Designing an antibody Fv against a CHC2 zinc finger protein

The target is a CHC2 zinc finger domain-containing protein from Anaerotruncus massiliensis, possibly just one domain of it: MNQNDRLLDELRGYLPEYMAQKRMVVGRGKKLIRCINPQHSDSTPSMSYYPKTKKLHCFGCGATYDLFDVIRMDYPDCDSFPRQVKKACELFGVPFPEDFGRDPAASPAPRAGARAAAPA

The starting Fv, numbered sequentially along each chain (H: heavy, L: light; target residues take no prefix): VH: EVQLVESGGGLVQPGGSLRLSCVASGFSFSNSEMNWVRQAPGKGLEWLSYIPPSIGEIYYADSVKGRFTISRDNAKNSMYLQMNSLRAEDTAVYYCVRNSIIHNDDISTLRPASWGQGTLVTVSS VL: DIVMTQSPLSLPVTPGEPASISCRSSQSLLIGGDYLLDWYLQKPGQSPQLLIYLASNRLSGVPDRFSGSGSGTDFTLKISRVEAEDVGVYYCMQDYDSDTFGQGTRLEIK

This is the structural model for those sequences.
């Protein structure tokens, strides 16, 4: 695992803390939260956290989100993966590497929160 | 309405194989957590296996690990249990079980609340 | 390896009288303020049905004569006045780590 992969894995582990700061506690017990998908009017809380994959999942609409997806939703100016990673580093006091983004493989542009809003 | 219909049970000899199916309707199968649970004649309930929506992990009880394989086909709203190296102690009614969203004023949670009718597997020489 | 132990295993009850079923786990079932313990009833010839979830919450449609309680490792299901339709086998189940059922308690009308 290279240095960028270790950074991303560490940052993704902050998703429960990030959600708790938004007053949406996840990753403790079996209680569900309201789905954060704007395309899903979730009157019955239907979203949970899967700690192995470090992602949220909605049992109603099927949407999934990692930390960077939620940061993009909350900080629209973080519209690229490197900006989302940099924001996460700022929020959690983790050093942001100056050479991040030199490797196109570290830019997961295909991973978009928008696909999470459209379960069949 | 939520419906879970198991099939594929029958008589099989020790060492044999059998594939159980569960066809689901009345809910979003692809977004659901599913389980297999069995009950030997005159005995209690034994959880066997769990299969999540696409992003989780599959789990097995130690009694069947390595012999049974759970799978799903979301296009067919179906869950399967492939049972290999069957033994007499595998004789049971096998239930398909869905973890359902259950809520009240205070909480919302997933519980194994929707059960099929069961299918009988008999392992006998 | 969480072991769930029920008592009694057989419970004959006179109609109209209370009933109490005990369930003990080999370790605490507490996560995030909730006890991960459910109660099921399997009526004769039927599939199991959920009665109580997370130790004390009645599923919608379950009569209020059923109540669940407990903490730590000791849990109780109570029926304030047993009716003929309550006959069957009651199971507790933990969902803390790999679903495990108790042995069952057969409730019978005597």
């Amino acid at each position: 695992m290279n240095q960028n992969d270790r950074l991303l894995d560490e940052l993704r582990g902050y998703l429960p803390e990030y959600m708790a700061q938004k007053r949406m506690v996840v990753g403790r017990g079996k209680k569900l939260i309201r789905c954060i998908n704007p395309q899903h009017s979730d009157s019955t809380p239907s979203m949970s956290y899967y700690p192995k994959t470090k992602k949220l999942h909605c049992f109603g609409c099927g949407a999934t989100y990692d930390l960077f997806d939620v940061i993009r939703m909350d900080y629209p100016d973080c519209d690229s993966f490197p900006r989302q990673v940099k924001k996460a580093c700022e929020l959690f006091g983790v050093p942001f590497p100056e050479d991040f983004g030199r490797d196109p493989a570290a830019s997961p542009a295909p991973r978009a929160g928008a696909r999470a809003a459209a379960p069949a | 309405e939520v419906q879970l219909v198991e099939s594929g049970g029958g008589l099989v000899q020790p060492g044999g194989s059998l594939r159980l199916s569960c066809v689901a309707s009345g809910f979003s199968f692809s977004n659901s957590e599913m389980n297999w649970v069995r009950q030997a004649p005159g005995k209690g309930l034994e959880w066997l296996s769990y299969i999540p929506p696409s992003i989780g992990e599959i789990y097995y009880a130690d009694s069947v690990k390595g012999r049974f394989t759970i799978s799903r086909d979301n296009a067919k709203n179906s869950m399967y249990l492939q049972m290999n190296s069957l033994r007499a102690e595998d004789t049971a009614v096998y239930y398909c079980v869905r973890n359902s969203i259950i809520h009240n004023d205070d909480i919302s949670t997933l519980r194994p609340a929707s059960w099929g009718q069961g299918t009988l597997v008999t392992v006998s020489s | 390896d969480i072991v769930m132990t029920q008592s009694p295993l057989s419970l004959p009850v006179t109609p109209g009288e209370p009933a109490s079923i005990s369930c003990r786990s080999s370790q605490s079932l507490l996560i995030g303020g909730d006890y991960l313990l459910d109660w099921y009833l399997q009526k004769p010839g039927q599939s199991p049905q959920l009665l109580i979830y997370l130790a004390s919450n009645r599923l919608s449609g379950v009569p209020d004569r059923f109540s669940g309680s407990g903490s730590g490792t000791d849990f109780t299901l109570k029926i304030s006045r047993v009716e003929a339709e309550d006959v069957g086998v009651y199971y507790c189940m933990q969902d803390y780590d790999s679903d495990t059922f108790g042995q069952g308690t057969r409730l019978e009308i005597k």

All structures and outcomes here are computed predictions, untested by experiment.

1. Q: What do H:Ile55Thr, H:Thr109Glu, L:Asp34Gln and L:Leu36Glu do to the starting design, our first reference? A: They bring a large predicted loss. In the reference, H:Ile55 rests against Tyr50, His57 and Thr64, H:Thr109 hydrogen-bonds to the Lys30 backbone, L:Leu36 lies against Lys30, and L:Asp34 forms a salt bridge with Lys31. Trading away hydrophobic surface and a charge pair may be costly, but the candidate has no reliable pose to confirm it.

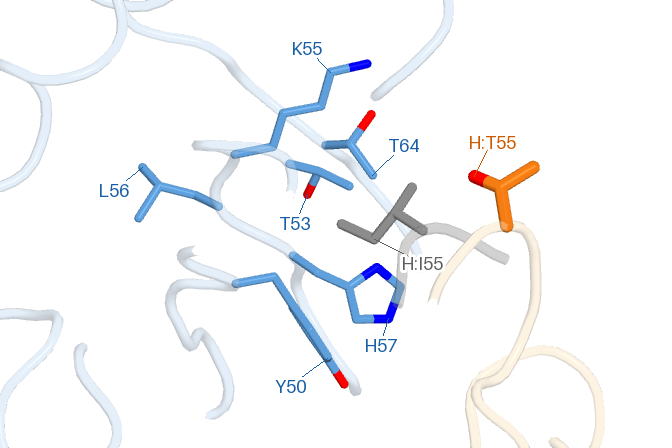
H:Ile55Thr overlaid on the reference pose near Tyr50, His57 and Thr64, with the old side chain gray, the new one orange and target residues blue. Here and below, any dashes link polar atoms that lie close in one sampled model; the text follows the consensus of the predictions, so the two can differ.

2. Q: How do H:Asn31Ser, H:Ser108Arg and L:Asp95Asn fare? A: The calculation strongly disfavors them. H:Asn31 normally touches Phe59, H:Ser108 hydrogen-bonds to the backbones of Leu32 and Pro45, and L:Asp95 pairs with Lys30. Arginine may crowd serine's close-fitting site, and asparagine gives up a useful charge, though no dependable pose emerges.

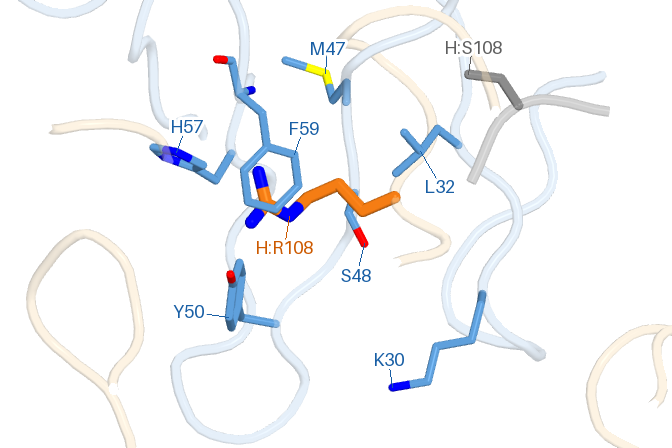
H:Ser108Arg overlaid on the reference pose near Lys30, Leu32 and Phe59.

3. Q: What about L:Ile31Ser alone, in CDR-L1? A: This is a predicted gain and becomes the reference. Isoleucine sits against Arg28 and Gly29, whereas serine only grazes Gly29. Reduced contact doesn't explain the improvement, although a small polar residue may suit this charged target loop better.

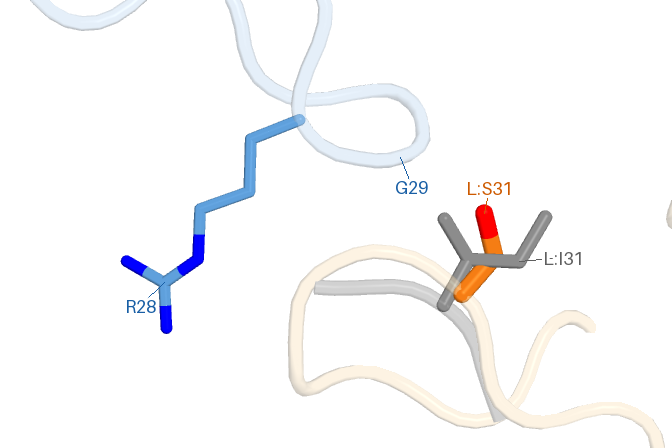
L:Ile31Ser beside Arg28 and Gly29.

4. Q: And H:Pro52Leu alone, in CDR-H2? A: The candidate is predicted to bind more weakly, so the reference stays. Proline only brushes Tyr50, and the leucine version cannot be placed with confidence. With so little contact at stake, the cost may lie in the loop's shape, which proline constrains.

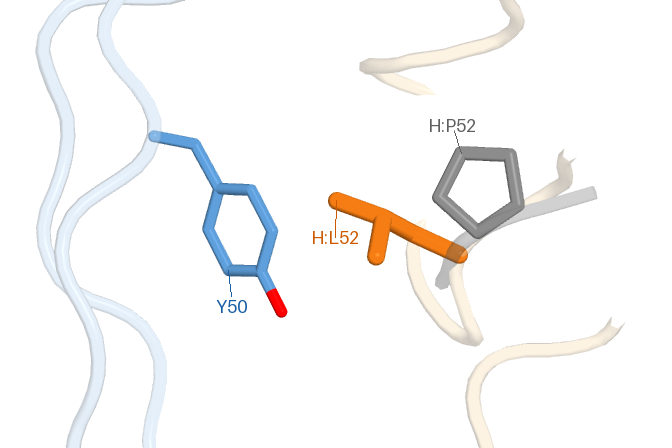
H:Pro52Leu beside Tyr50.

5. Q: What follows from H:Pro53Gln, H:Ile107Gln and H:Ser108Phe? A: A large predicted loss. The reference sets H:Pro53 against His57 and Phe59, and H:Ile107 along Lys31. Glutamine makes both positions polar, while phenylalanine adds bulk where H:Ser108 meets Pro45. Any of these could be responsible, and the modelled pose is too uncertain to say which.

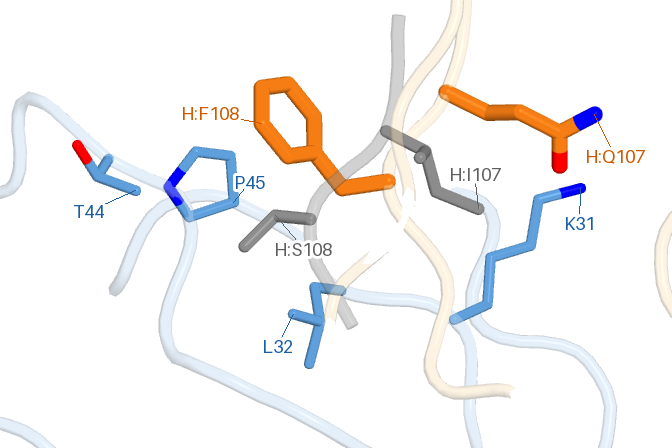
H:Ser108Phe and H:Ile107Gln near Lys31, Leu32, Thr44 and Pro45.

6. Q: How does the model respond to H:Ser108Met, H:Leu110Tyr, L:Ser31Leu and L:Asp34Glu? A: It predicts much weaker binding and finds no convincing pose. Every side chain grows, including H:Leu110, which fits against Leu32 and Phe59, and L:Asp34, the partner of Lys31. Crowding is plausible: each larger residue tried at H:108 comes with a loss, though never in isolation.

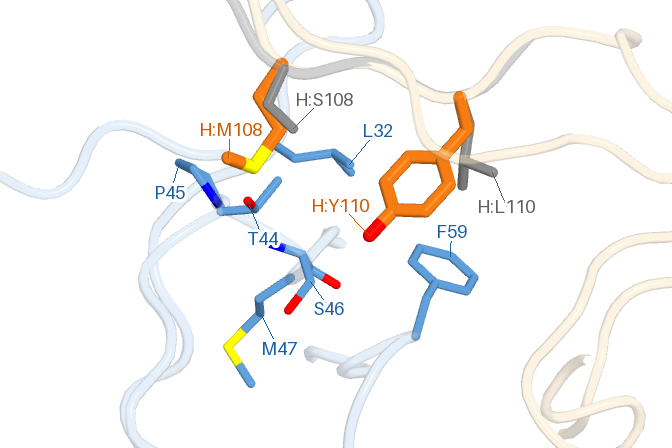
H:Ser108Met and H:Leu110Tyr overlaid on the reference pose near Leu32, Pro45 and Phe59.

7. Q: Where do H:Ile55Thr, H:Gly56Ala, L:Asp34Tyr and L:Leu36Val lead? A: The calculation disfavors them. The pose shifts, H:Thr55 lacks isoleucine's packing around Tyr50 and His57, and H:Ala56 merely skims Lys52 and Thr53. L:Tyr34 and L:Val36 let go of Lys31 and Lys30, and H:Ser108 loses its hydrogen bond to Pro45. New contacts from H:Glu57 to Tyr50 and Lys52 apparently cannot compensate.

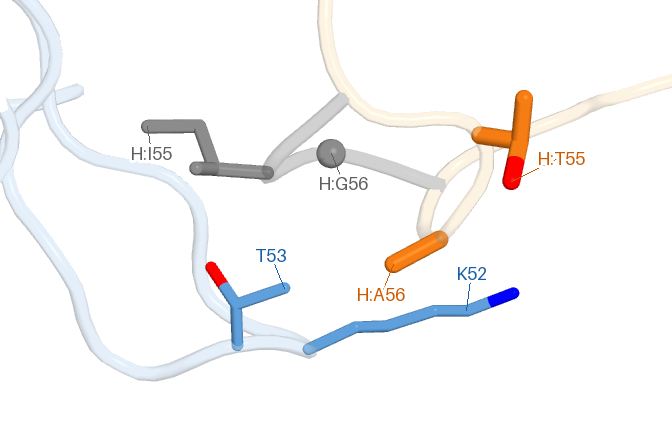
H:Ile55Thr and H:Gly56Ala near Lys52 and Thr53, with the old binder overlaid on the new pose.

8. Q: What if H:Pro52Leu comes with H:Pro53Ile and H:Gly56Asp? A: The combination is favored by the calculation and becomes the reference. In a shifted pose, H:Leu52 nestles against Tyr50, His57 and Phe59, while H:Ile53 and H:Asp56 make no lasting contact. H:Asn31 and H:Ser54 gain side-chain hydrogen bonds to His57, which H:Ile55 releases. Since leucine alone is disfavored, its neighbors probably reshape the loop so that it can take over the aromatic packing from H:Pro53.

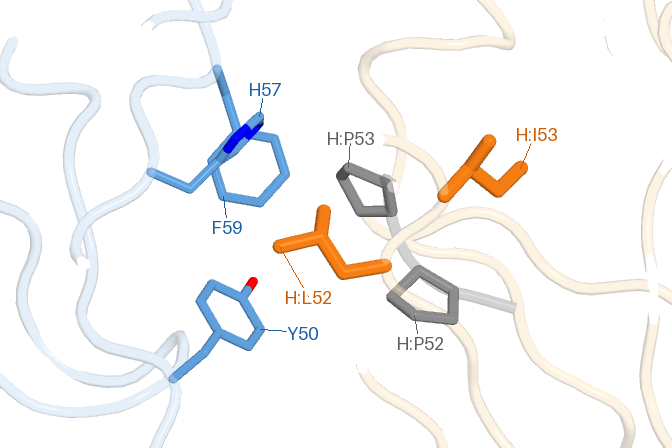
H:Pro52Leu and H:Pro53Ile near Tyr50, His57 and Phe59.

9. Q: What is the effect of H:Tyr50Trp, H:Ile101Asn, H:Arg111Asp and L:Asp95Asn? A: Predicted binding falls sharply, leaving no trustworthy pose. In the reference, H:Ile101 covers Leu32, Ser46 and Phe59, and H:Arg111 brushes Gly29. Arg28 leans on H:Tyr50 and pairs with L:Asp95. Asparagine seems poorly suited to either a hydrophobic patch or a salt bridge, but the individual effects are unresolved.

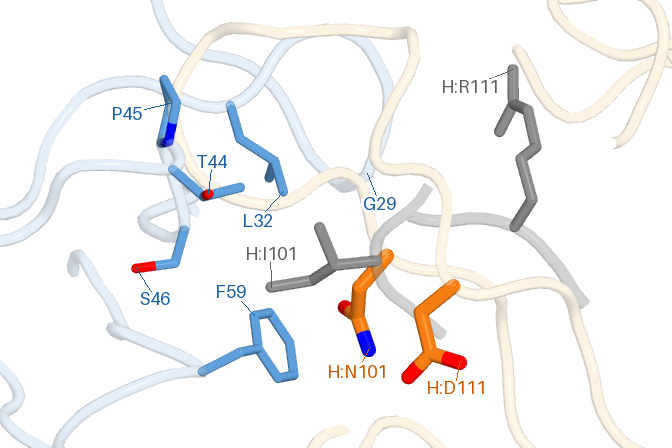
H:Ile101Asn and H:Arg111Asp overlaid on the reference pose near Gly29, Leu32, Ser46 and Phe59.

10. Q: How do H:Glu33Leu, H:Ile107Val, H:Pro112Phe and L:Leu59Phe compare? A: This candidate is predicted to bind more tightly, and all four mutations carry forward. H:Leu33 gives up glutamate's salt bridge with Arg28 and hydrogen bond to Tyr50, lying instead against Lys30 and Phe59. H:Val107 settles onto Lys31, and H:Leu110 also reaches Lys30. Lysine's hydrocarbon stem can make a good partner for such residues. Neither new phenylalanine steadily touches the target, and the credit cannot be divided.

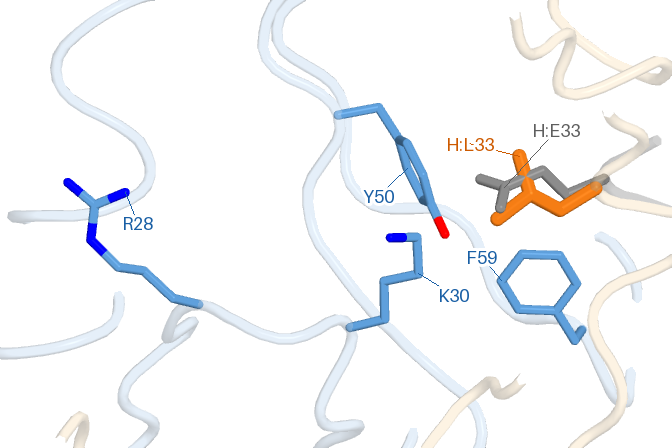
H:Glu33Leu among Arg28, Lys30, Tyr50 and Phe59.

11. Q: What comes of L:Ser31Asp, L:Asp34Phe and L:Asp97Ser? A: They are strongly disfavored by the calculation. L:Asp31 still touches Arg28 but lacks the backbone hydrogen bond that serine now makes to Lys31. L:Phe34 cannot form the Lys31 salt bridge, and L:Ser97 drops a faint contact with Arg28. H:Thr109 and L:Asp95 also release Gly29, suggesting a looser hold on this whole basic loop.

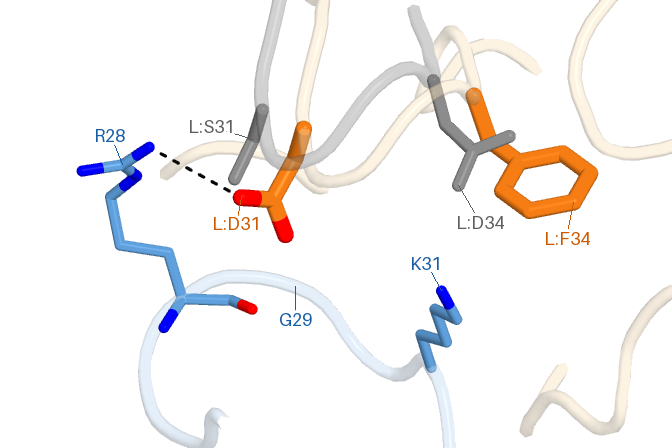
L:Ser31Asp and L:Asp34Phe near Arg28, Gly29 and Lys31.

12. Q: What about H:Leu110Pro, L:Ser31Thr, L:Gly32Val and L:Asp97Leu? A: The result is a large predicted loss, with no well-defined pose. H:Leu110 contacts Lys30, Leu32 and Phe59 and makes a backbone-to-backbone hydrogen bond with Lys30. Proline has no backbone NH and less reach, so it could disturb both roles. The light-chain mutations, near Arg28 and Lys31, may contribute too.

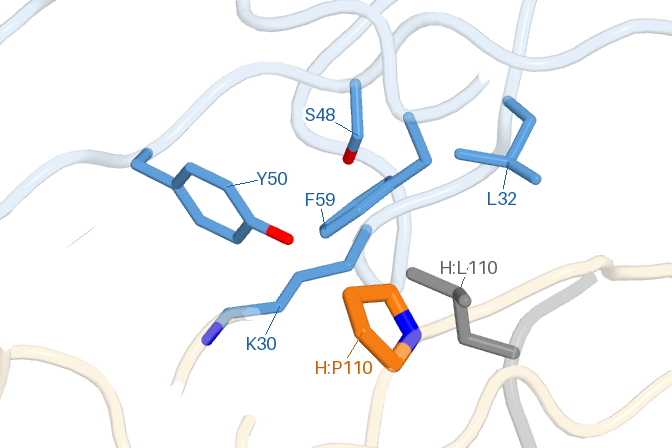
H:Leu110Pro near Lys30, Leu32 and Phe59.

13. Q: What does H:Leu33Ile do alone? A: It is predicted to bind far more weakly. Isoleucine keeps Phe59 but exchanges Lys30 for Tyr50, while H:Glu57 loses contact with Pro51. The two side chains are isomers, so shape is the likely cause: branching next to the backbone may fit this site poorly.

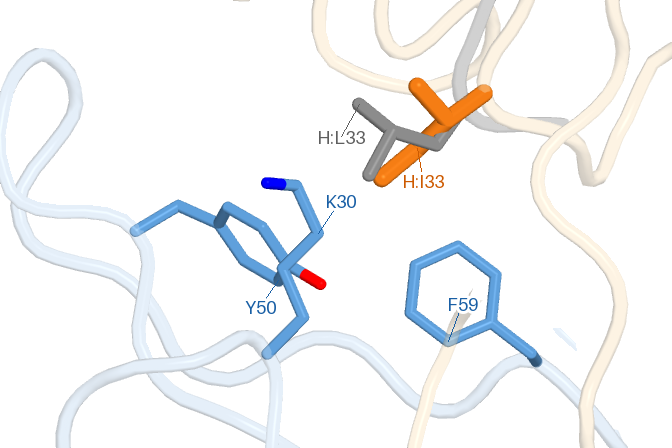
H:Leu33Ile among Lys30, Tyr50 and Phe59.

14. Q: How do H:Leu33Met, L:Leu36Ile and L:Tyr96Trp fare? A: They give a predicted loss, and the reference stands. H:Met33 retains Lys30 and Phe59 and adds Tyr50. L:Ile36 still meets Arg28 and Gly29, L:Trp96 keeps its hold on Arg28, and L:Asp97 even gains a salt bridge there. These contacts do not account for the decline.

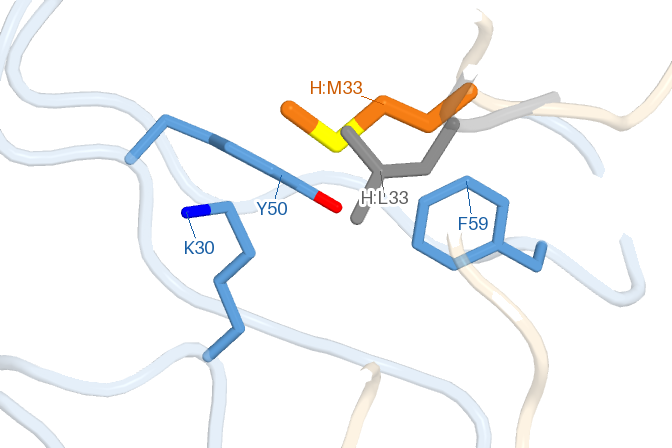
H:Leu33Met among Lys30, Tyr50 and Phe59.

The best design is candidate 10, which combines L:Ile31Ser, H:Pro52Leu, H:Pro53Ile, H:Gly56Asp, H:Glu33Leu, H:Ile107Val, H:Pro112Phe and L:Leu59Phe. It is predicted to bind much more tightly than the start, with moderate confidence in the interface.

Its sequence is: VH: EVQLVESGGGLVQPGGSLRLSCVASGFSFSNSLMNWVRQAPGKGLEWLSYILISIDEIYYADSVKGRFTISRDNAKNSMYLQMNSLRAEDTAVYYCVRNSIIHNDDVSTLRFASWGQGTLVTVSS VL: DIVMTQSPLSLPVTPGEPASISCRSSQSLLSGGDYLLDWYLQKPGQSPQLLIYLASNRFSGVPDRFSGSGSGTDFTLKISRVEAEDVGVYYCMQDYDSDTFGQGTRLEIK

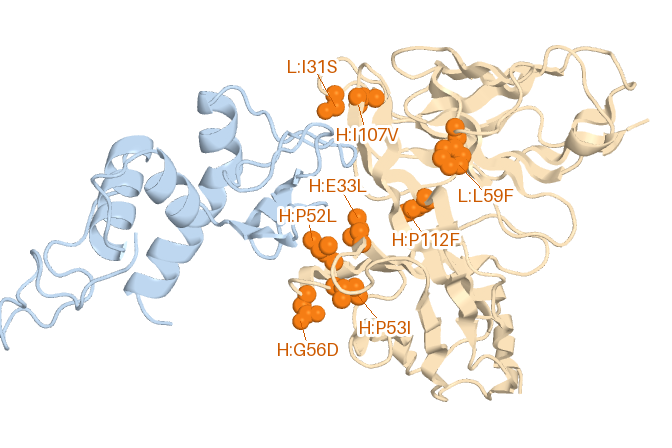
The final complex, with the target pale blue, the binder pale orange and side chains that differ from the start as orange spheres.

What does this target want? The predictions favor aliphatic side chains over Leu32, Tyr50, His57 and Phe59, supplied by H:Leu33, H:Leu52, H:Ile101 and H:Leu110. Leucine is preferred to isoleucine at H:33, and is favored at H:52 only alongside the neighboring mutations. Around this patch, H:Asn31 and H:Ser54 hydrogen-bond to His57, and H:Glu57 to Lys52 and Thr53.

Along the basic loop from Arg28 to Lys31, the favored design places acids at L:34, L:95 and L:99, a small serine at L:31 and valine at H:107. H:Ser108, H:Thr109 and H:Leu110 hydrogen-bond to the target backbone from Gly29 to Leu32.

The calculations argue against bulk at H:108, proline at H:110, polar replacements at H:55 or H:101, and removing the charge at L:34 or L:95, although all these warnings come from combined mutations.